Researcher: The target is a DUF3806 domain-containing protein from Desulfatibacillum.

Target sequence: MIKNISESMKEYAEMAVQFAKNFFDADLDYSEDSLQKVDEVISAYRSGQVFDPKELTPEQEEDLWVFSKMIGGYVGEVIIRNLGGNWYTRKLDDLNLTIVLQIADQVEGSPPDMVFQCMTEPFRTVEAFYEEAKKSLSVH

Starting minibinder: MSRISYRVLERWWRRFGEKALDLIAFILEQPPDELAPPAEVLAFLQRIARRRGLSPEFRRKADASARELRRRVREEARRR

Predicted complex (target, then binder):
């Protein structure tokens, strides 16, 4: 039986909750405030490994994408609960898909891709991504 | 796009020790489509369960996870 992308991303989000609790004793409750804890988890997970973004090994890349889908799923579910939105996949070519969260007609992004960027570019944060999403929805 | 393979689980186990077992058990109860083939995960659990010096609680959790995973492997085989 094939799961749709929304079901899959909810499961990844639940894996993130267990990941954060078990490895970092962080309680993720799907609140907006929990995104600060997500950034702390990202920082802690990154600092416990030696990453060179210019020379990622296949194992590091595998670890980064697994982590990015879990945490990105969680971030996306926080967005959905507070701002709305729907998951979908975008086919880039025969072999590549991007997981996208659309929160309004002209407002979309990829929480998994953003988390990957947080792991490779430490100045990026999930909180900043969320604030940009909120600003994009404001018409004031 | 990478799957959650036994190699990812093994690296988590090496870094986080017995804490990784609770997460692995959770993953086995809620299988995402991209989860590593259950047979690979079962082999990993059997390998770590044979290590000396494990706490009795950790060994019980590993055995429980292996039983559930073995059930899934049998179920997948019937569907083929």
């Amino acid at each position: 039986m094939i799961k749709n992308i929304s079901e899959s991303m909810k499961e990844y989000a639940e894996m993130a909750v267990q990941f954060a609790k078990n490895f970092f004793d962080a309680d993720l409750d799907y609140s907006e405030d929990s995104l600060q804890k997500v950034d702390e988890v990202i920082s802690a997970y990154r600092s416990g490994q030696v990453f060179d973004p210019k020379e990622l090994t296949p194992e590091q890349e595998e670890d980064l994408w697994v982590f990015s889908k879990m945490i990105g799923g969680y971030v996306g579910e926080v967005i959905i609960r507070n701002l709305g939105g729907n998951w979908y996949t975008r086919k880039l070519d025969d072999l590549n898909l991007t997981i996208v969260l659309q929160i309004a007609d002209q407002v979309e992004g990829s929480p998994p891709d953003m988390v990957f960027q947080c792991m490779t570019e430490p100045f990026r944060t999930v909180e900043a991504f969320y604030e940009e999403a909120k600003k994009s929805l404001s018409v004031h | 796009m990478s799957r959650i393979s036994y190699r990812v689980l093994e690296r988590w186990w090496r870094r986080f020790g017995e804490k990784a077992l609770d997460l692995i058990a959770f993953i086995l109860e809620q299988p995402p489509d991209e989860l590593a083939p259950p047979a690979e995960v079962l082999a990993f659990l059997q390998r770590i369960a044979r290590r000396r010096g494990l706490s009795p609680e950790f060994r019980r959790k590993a055995d429980a996870s292996a039983r559930e995973l073995r059930r899934r492997v049998r179920e997948e085989a019937r569907r083929r």

Modeller: All structures and binding effects here are computed predictions, not laboratory measurements.

Researcher: The first step makes A20K and D33T in the binder. What happens?

Modeller: The pair is predicted to impair binding, so the starting design remains the template, our best so far. Binder Ala20, in helix 2, rests against target Phe23, while loop residue Asp33 has no lasting contact. A long, charged lysine may suit that aromatic surface poorly, but the variant cannot be placed reliably and neither mutation is isolated.

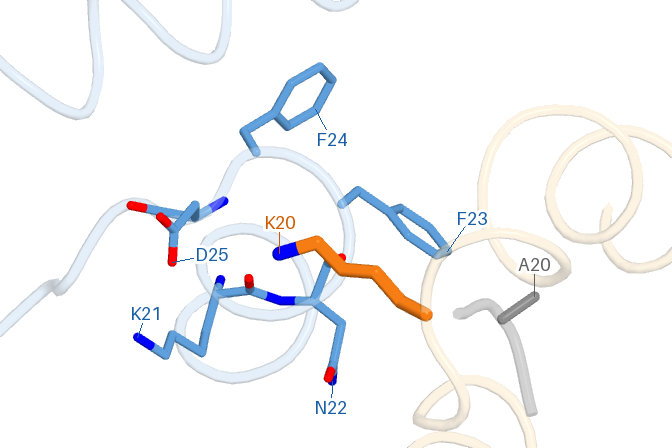
A20K laid onto the template's pose near target Asn22, Phe23 and Phe24, with the old side chain gray, the new one orange and target residues blue. Here and below, any dashes link polar atoms that lie close in one sampled model; a bond that most other predictions lack is treated as absent in the text.

Researcher: What about S2T with F16Y?

Modeller: They are predicted to diminish binding, and the template stays. Binder Ser2, in the opening loop, hydrogen-bonds to target Lys69 through its backbone. Binder Phe16, in helix 1, sits against target Phe23, Phe24 and Tyr45. An added hydroxyl might be unwelcome among those rings, though there is no dependable pose to confirm it.

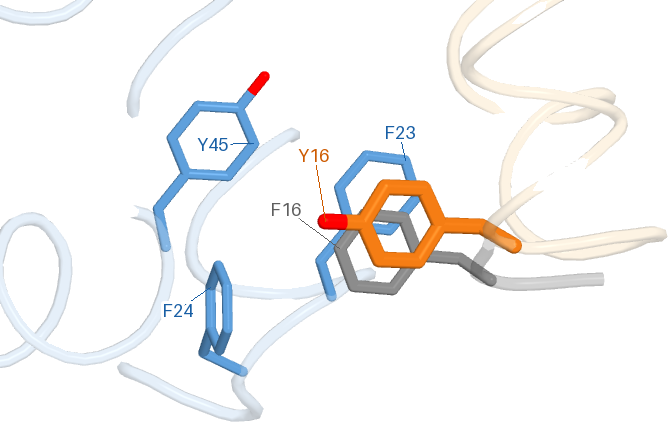
F16Y beside target Phe23, Phe24 and Tyr45.

Researcher: And R11N with F26A?

Modeller: This step is predicted to impair binding and is dropped. Binder Arg11 forms salt bridges with target Glu62 and Asp63, and binder Phe26 covers target Glu14, Met15 and Gln18. The new contacts are uncertain, so the cost could come from the lost charge, the lost ring or both.

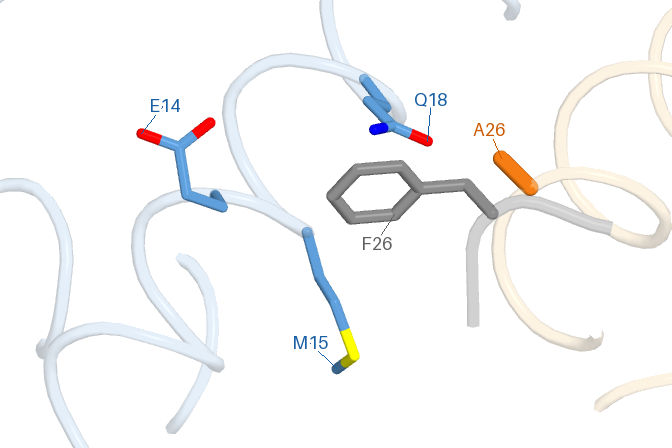
F26A beside target Glu14, Met15 and Gln18.

Researcher: How do F16Y, K19N and A25F fare?

Modeller: They are predicted to diminish binding sharply, and none is kept. The hydroxyl returns at position 16, while in helix 2 a shorter asparagine replaces Lys19, which leans on target Phe23. Binder Ala25 has no stable contact to lose. No trustworthy pose emerges, and although F16Y appears in both this setback and an earlier one, it is not isolated.

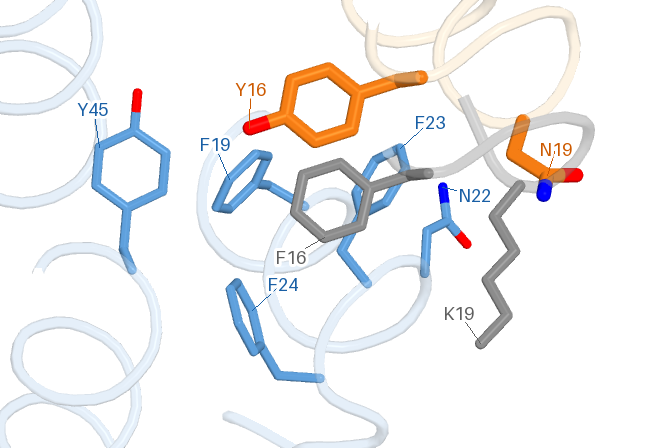
F16Y and K19N near target Phe19, Asn22, Phe23, Phe24 and Tyr45.

Researcher: What do R15Q and F16I do?

Modeller: Together they are predicted to impair binding severely, so the template holds. Binder Arg15 lies along target Tyr45 and hydrogen-bonds to the backbone of target Ala44 and Tyr45. Glutamine has less reach, and isoleucine lacks the flat ring of binder Phe16. Either could loosen this patch, but the variant's placement is unresolved.

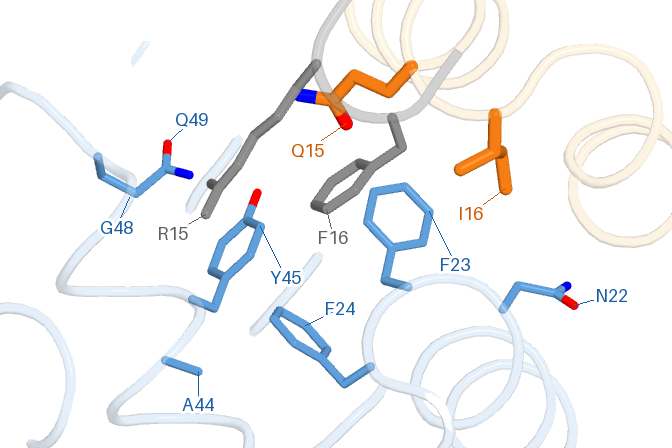
R15Q and F16I near target Phe23, Phe24, Ala44 and Tyr45.

Researcher: What about D33G and E34Q?

Modeller: Predicted binding is essentially unchanged, and so is the template. In this loop, binder Glu34 hydrogen-bonds to target Tyr12, whereas Gln34 bonds to target Glu11. Position 33 still has no regular partner, and binder Met1 gains contact with target Tyr12. It looks like an even trade.

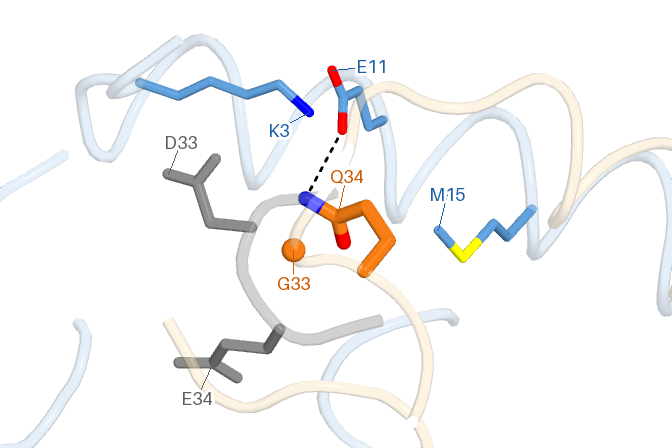
E34Q and D33G near target Lys3, Glu11 and Met15, with the old binder laid onto the new pose.

Researcher: And R7K with F26H?

Modeller: Binding is predicted to stay about level, so neither is adopted. Arginine and lysine at binder position 7 both just graze target Glu62. Binder His26 keeps target Met15 and Gln18 but loses Glu14, while binder Asp33 gains a hydrogen bond to the backbone of target Lys3. A smaller, more polar ring seems tolerable at 26.

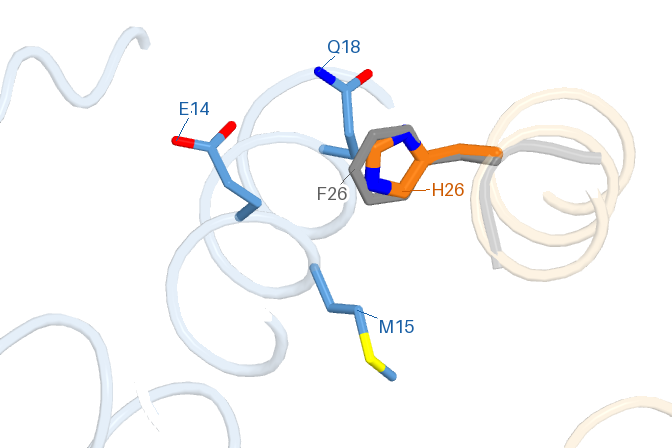
F26H beside target Glu14, Met15 and Gln18.

Researcher: What does V8K do?

Modeller: This mutation alone is predicted to diminish binding greatly, so valine stays. Binder Val8, in helix 1, nestles against target Glu62 and Val66. The nearby acid might seem to invite lysine, yet the variant finds no convincing pose. The site probably needs a compact, nonpolar side chain.

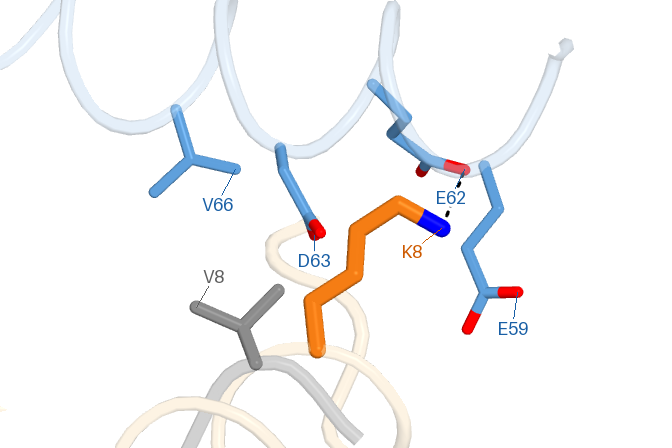
V8K near target Glu59, Glu62, Asp63 and Val66.

Researcher: How about L23F with E34Y?

Modeller: They are predicted to boost binding strongly, and both enter the template. Binder Leu23 touches target Gln18, Phe19 and Phe23; the larger phenylalanine also reaches target Met15 and Asn22. Binder Tyr34 trades the bond to target Tyr12 for one to Glu11 and lies against Glu11 and Met15. Elsewhere, binder Arg15 gains a bond to the backbone of target Ser47, while binder Met1, Ser2 and Phe26 shed contacts. Fuller coverage around target Met15 may explain the gain, but neither mutation can claim it alone.

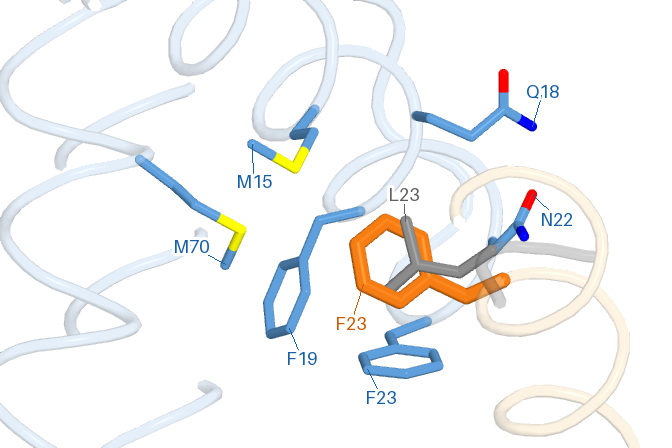
L23F among target Met15, Gln18, Phe19, Asn22, Phe23 and Met70.

Researcher: What comes of P31F?

Modeller: It is predicted to improve binding and is carried forward. Binder Pro31, in a loop, only brushes target Lys3, whereas Phe31 settles against target Glu11, Glu14 and Met15. The ring plausibly extends the nonpolar cover over that helix. Binder Phe23 also reaches target Met70, although binder Ser5 and Ala20 lose contacts.

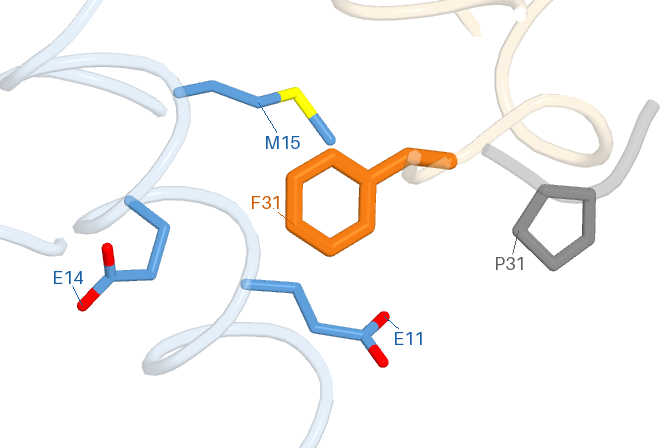
P31F beside target Glu11, Glu14 and Met15, with the old binder laid onto the new pose.

Researcher: And K19R with A20V?

Modeller: This pair is predicted to boost binding and joins the template. Binder Lys19 rests on target Asn22 and Phe23; arginine keeps the ring contact and hydrogen-bonds to the backbone of that asparagine. Binder Val20 meets target Phe23, which alanine by now hardly reaches. Binder Ser5 and Ile27 regain contacts as Ile4, Trp12 and Phe23 lose some. The new bond, the modest added bulk or both may help.

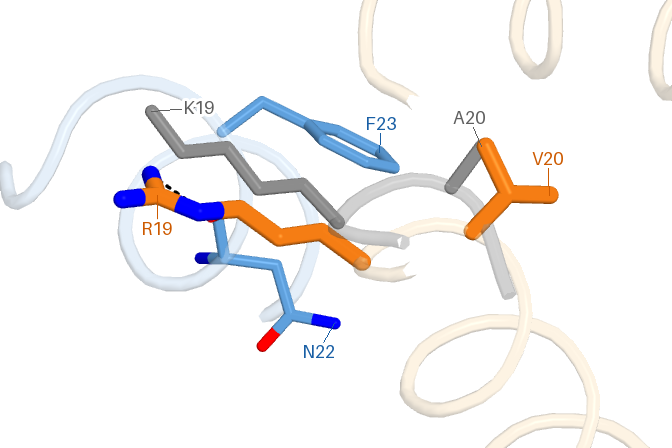
K19R and A20V beside target Asn22 and Phe23.

Researcher: What about Y34F?

Modeller: It is predicted to impair binding heavily, so tyrosine remains. Binder Tyr34 hydrogen-bonds to target Glu11 and lies against Glu11, Tyr12 and Met15. Phenylalanine, lacking only the hydroxyl, holds no persistent contact, and the binder shifts. That suggests the hydrogen bond anchors the ring.

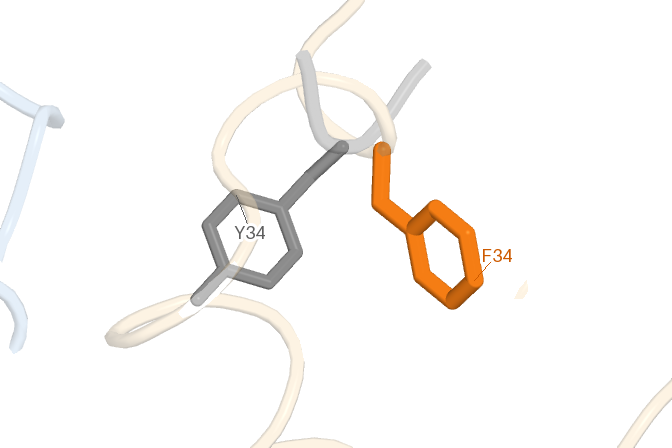
Y34F with the old binder laid onto the new pose and no target residue near enough to draw.

Researcher: How do R11Q, R15K and F31L fare?

Modeller: The step is predicted to diminish binding steeply and is discarded. Glutamine cannot form salt bridges with target Glu62 and Asp63, lysine lacks arginine's branched hydrogen-bonding head for the backbone of target Ala44 and Tyr45, and leucine offers target Met15 no ring. With the mutations combined and the pose uncertain, the blame cannot be divided.

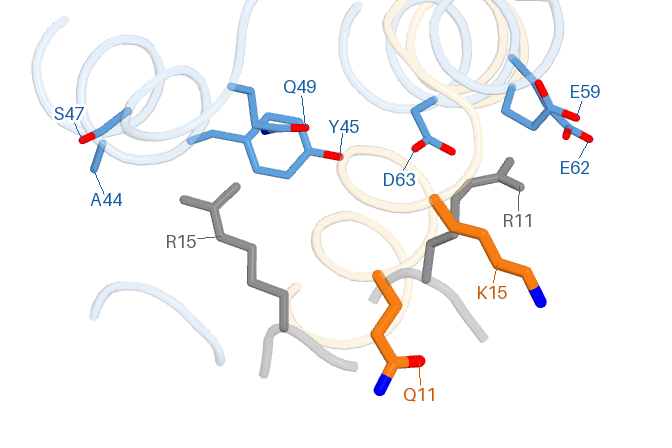
R15K and R11Q laid onto the template's pose near target Ala44, Tyr45, Glu62 and Asp63.

Researcher: And Q30E with A43G?

Modeller: They make little difference to predicted binding, and the template stands. Binder positions 30, in helix 2, and 43, in helix 3, do not engage the target consistently before or after.

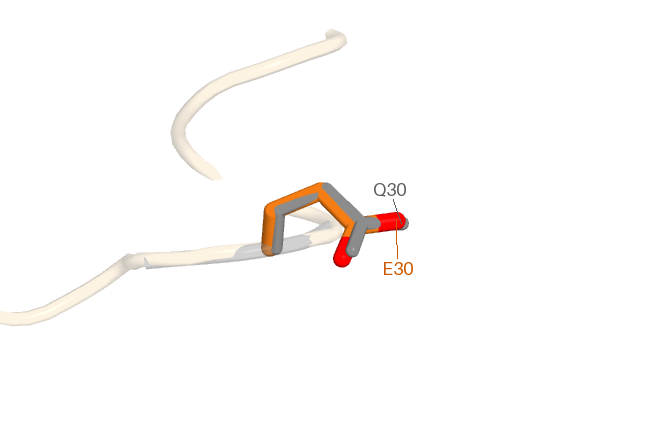
Q30E, with no target residue near enough to draw.

Researcher: What do D22P, L54Y and A62L do?

Modeller: They are predicted to improve binding, and all pass into the template. Their own contacts do not explain it: binder position 22, in helix 2, skims target Asn22 either way, and positions 54, in a loop, and 62, in helix 4, have no sustained contact. The effect may be indirect, since binder Arg19 gains a salt bridge to target Asp25, and binder Ile4 and Trp12 recover target Val66 and Phe23, respectively.

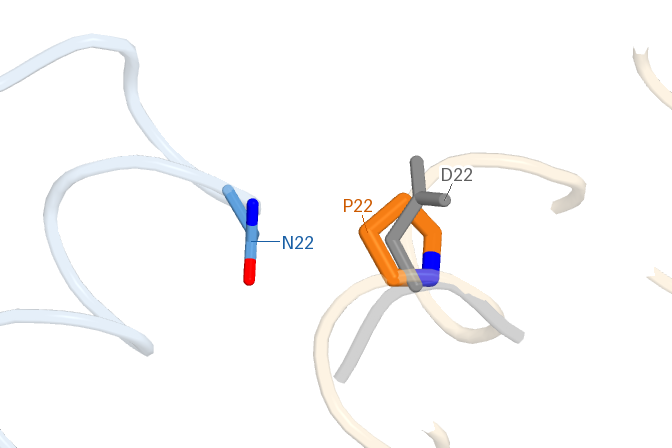
D22P beside target Asn22.

Researcher: What about Y34H?

Modeller: Binding is predicted to hold roughly steady, and the template keeps tyrosine. Histidine preserves the hydrogen bond to target Glu11 and the contacts with Tyr12 and Met15, though it no longer lies against Glu11. Set beside Y34F, this suggests a ring here needs a hydrogen-bonding group.

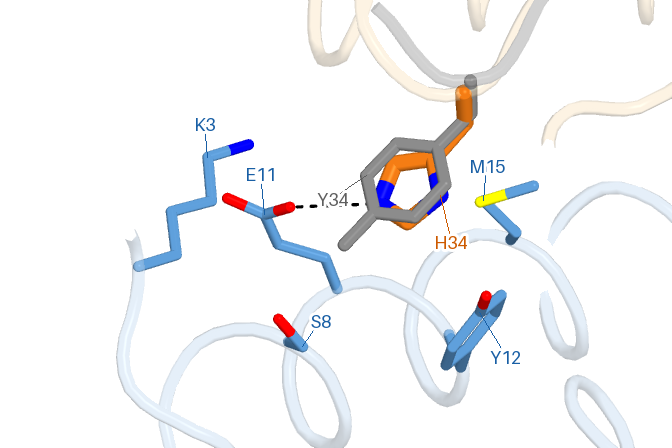
Y34H near target Glu11, Tyr12 and Met15.

Researcher: And F23A?

Modeller: That mutation is predicted to diminish binding markedly and is left out. Binder Phe23 spans target Met15, Gln18, Phe19, Asn22 and Phe23, while alanine reaches only Phe19. Binder Phe26 also loses target Met15, although binder Val8 regains target Val66. The large side chain appears to fill a central space.

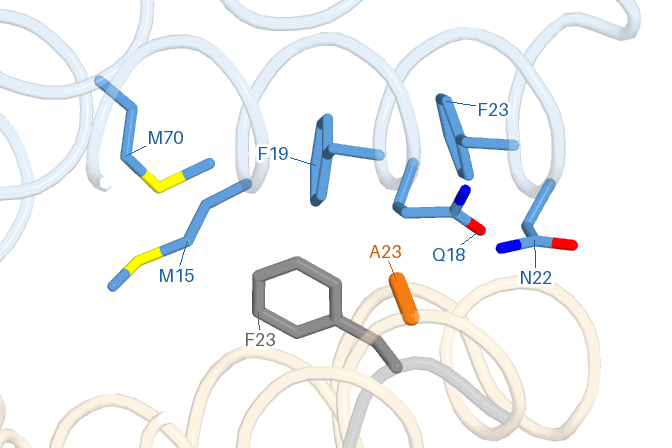
F23A among target Met15, Gln18, Phe19, Asn22, Phe23 and Met70.

Researcher: How about W12F with R19L?

Modeller: They are predicted to impair binding greatly, leaving the template as it is. Binder Trp12, in helix 1, contacts target Phe19, Phe23, Val66 and Met70 and hydrogen-bonds to Tyr45. Phenylalanine touches only target Phe19 and Tyr45, without that bond. Binder Leu19 keeps target Phe23 and a backbone bond with Asn22 but loses the Asp25 salt bridge. Binder Phe23 loses contacts too, and either mutation could be responsible.

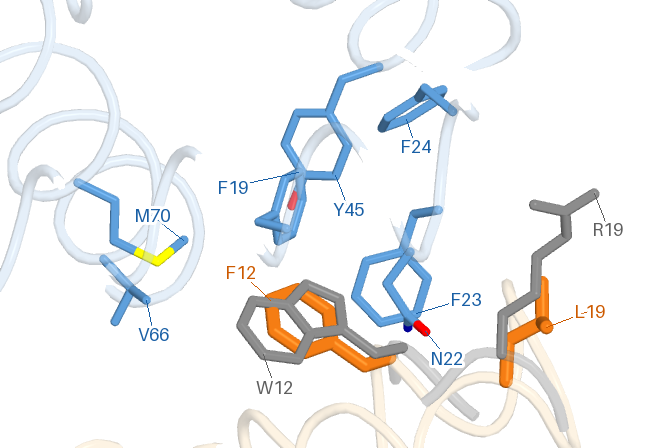
W12F and R19L near target Phe19, Asn22, Phe23, Tyr45, Val66 and Met70.

Researcher: Which design is best overall?

Modeller: The one carrying K19R, A20V, D22P, L23F, P31F, E34Y, L54Y and A62L. Together these are predicted to improve binding greatly over the start, with a confidently modelled interface.

Final sequence: MSRISYRVLERWWRRFGERVLPFIAFILEQFPDYLAPPAEVLAFLQRIARRRGYSPEFRRKLDASARELRRRVREEARRR

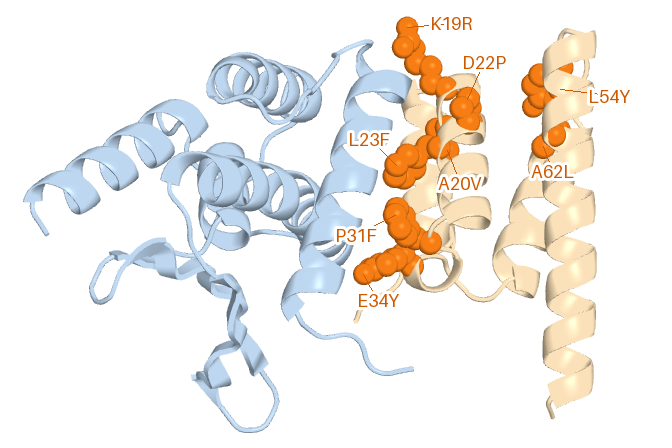
The final complex, with the target pale blue, the binder pale orange and side chains that differ from the start as orange spheres.

Researcher: What does this target want from a binder?

Modeller: The predictions favor broad nonpolar cover over target Met15, Phe19 and Phe23, edged with polar anchors. Single mutations support a compact valine at binder position 8, phenylalanines at 23 and 31, and a hydrogen-bonding ring, tyrosine or histidine, at 34 facing target Glu11.

Less directly, combined mutations favor binder Trp12 and Phe16 against the target's aromatic cluster, a small nonpolar residue at 20 and a ring at 26. They also favor arginines at 11, for target Glu62 and Asp63, at 15, for the backbone around target Tyr45, and at 19, for target Asn22 and Asp25.

The predictions argue against lysine at binder position 8, alanine at 23 and phenylalanine at 34, and, more tentatively, against shrinking the interface's other large side chains or removing its arginine charges.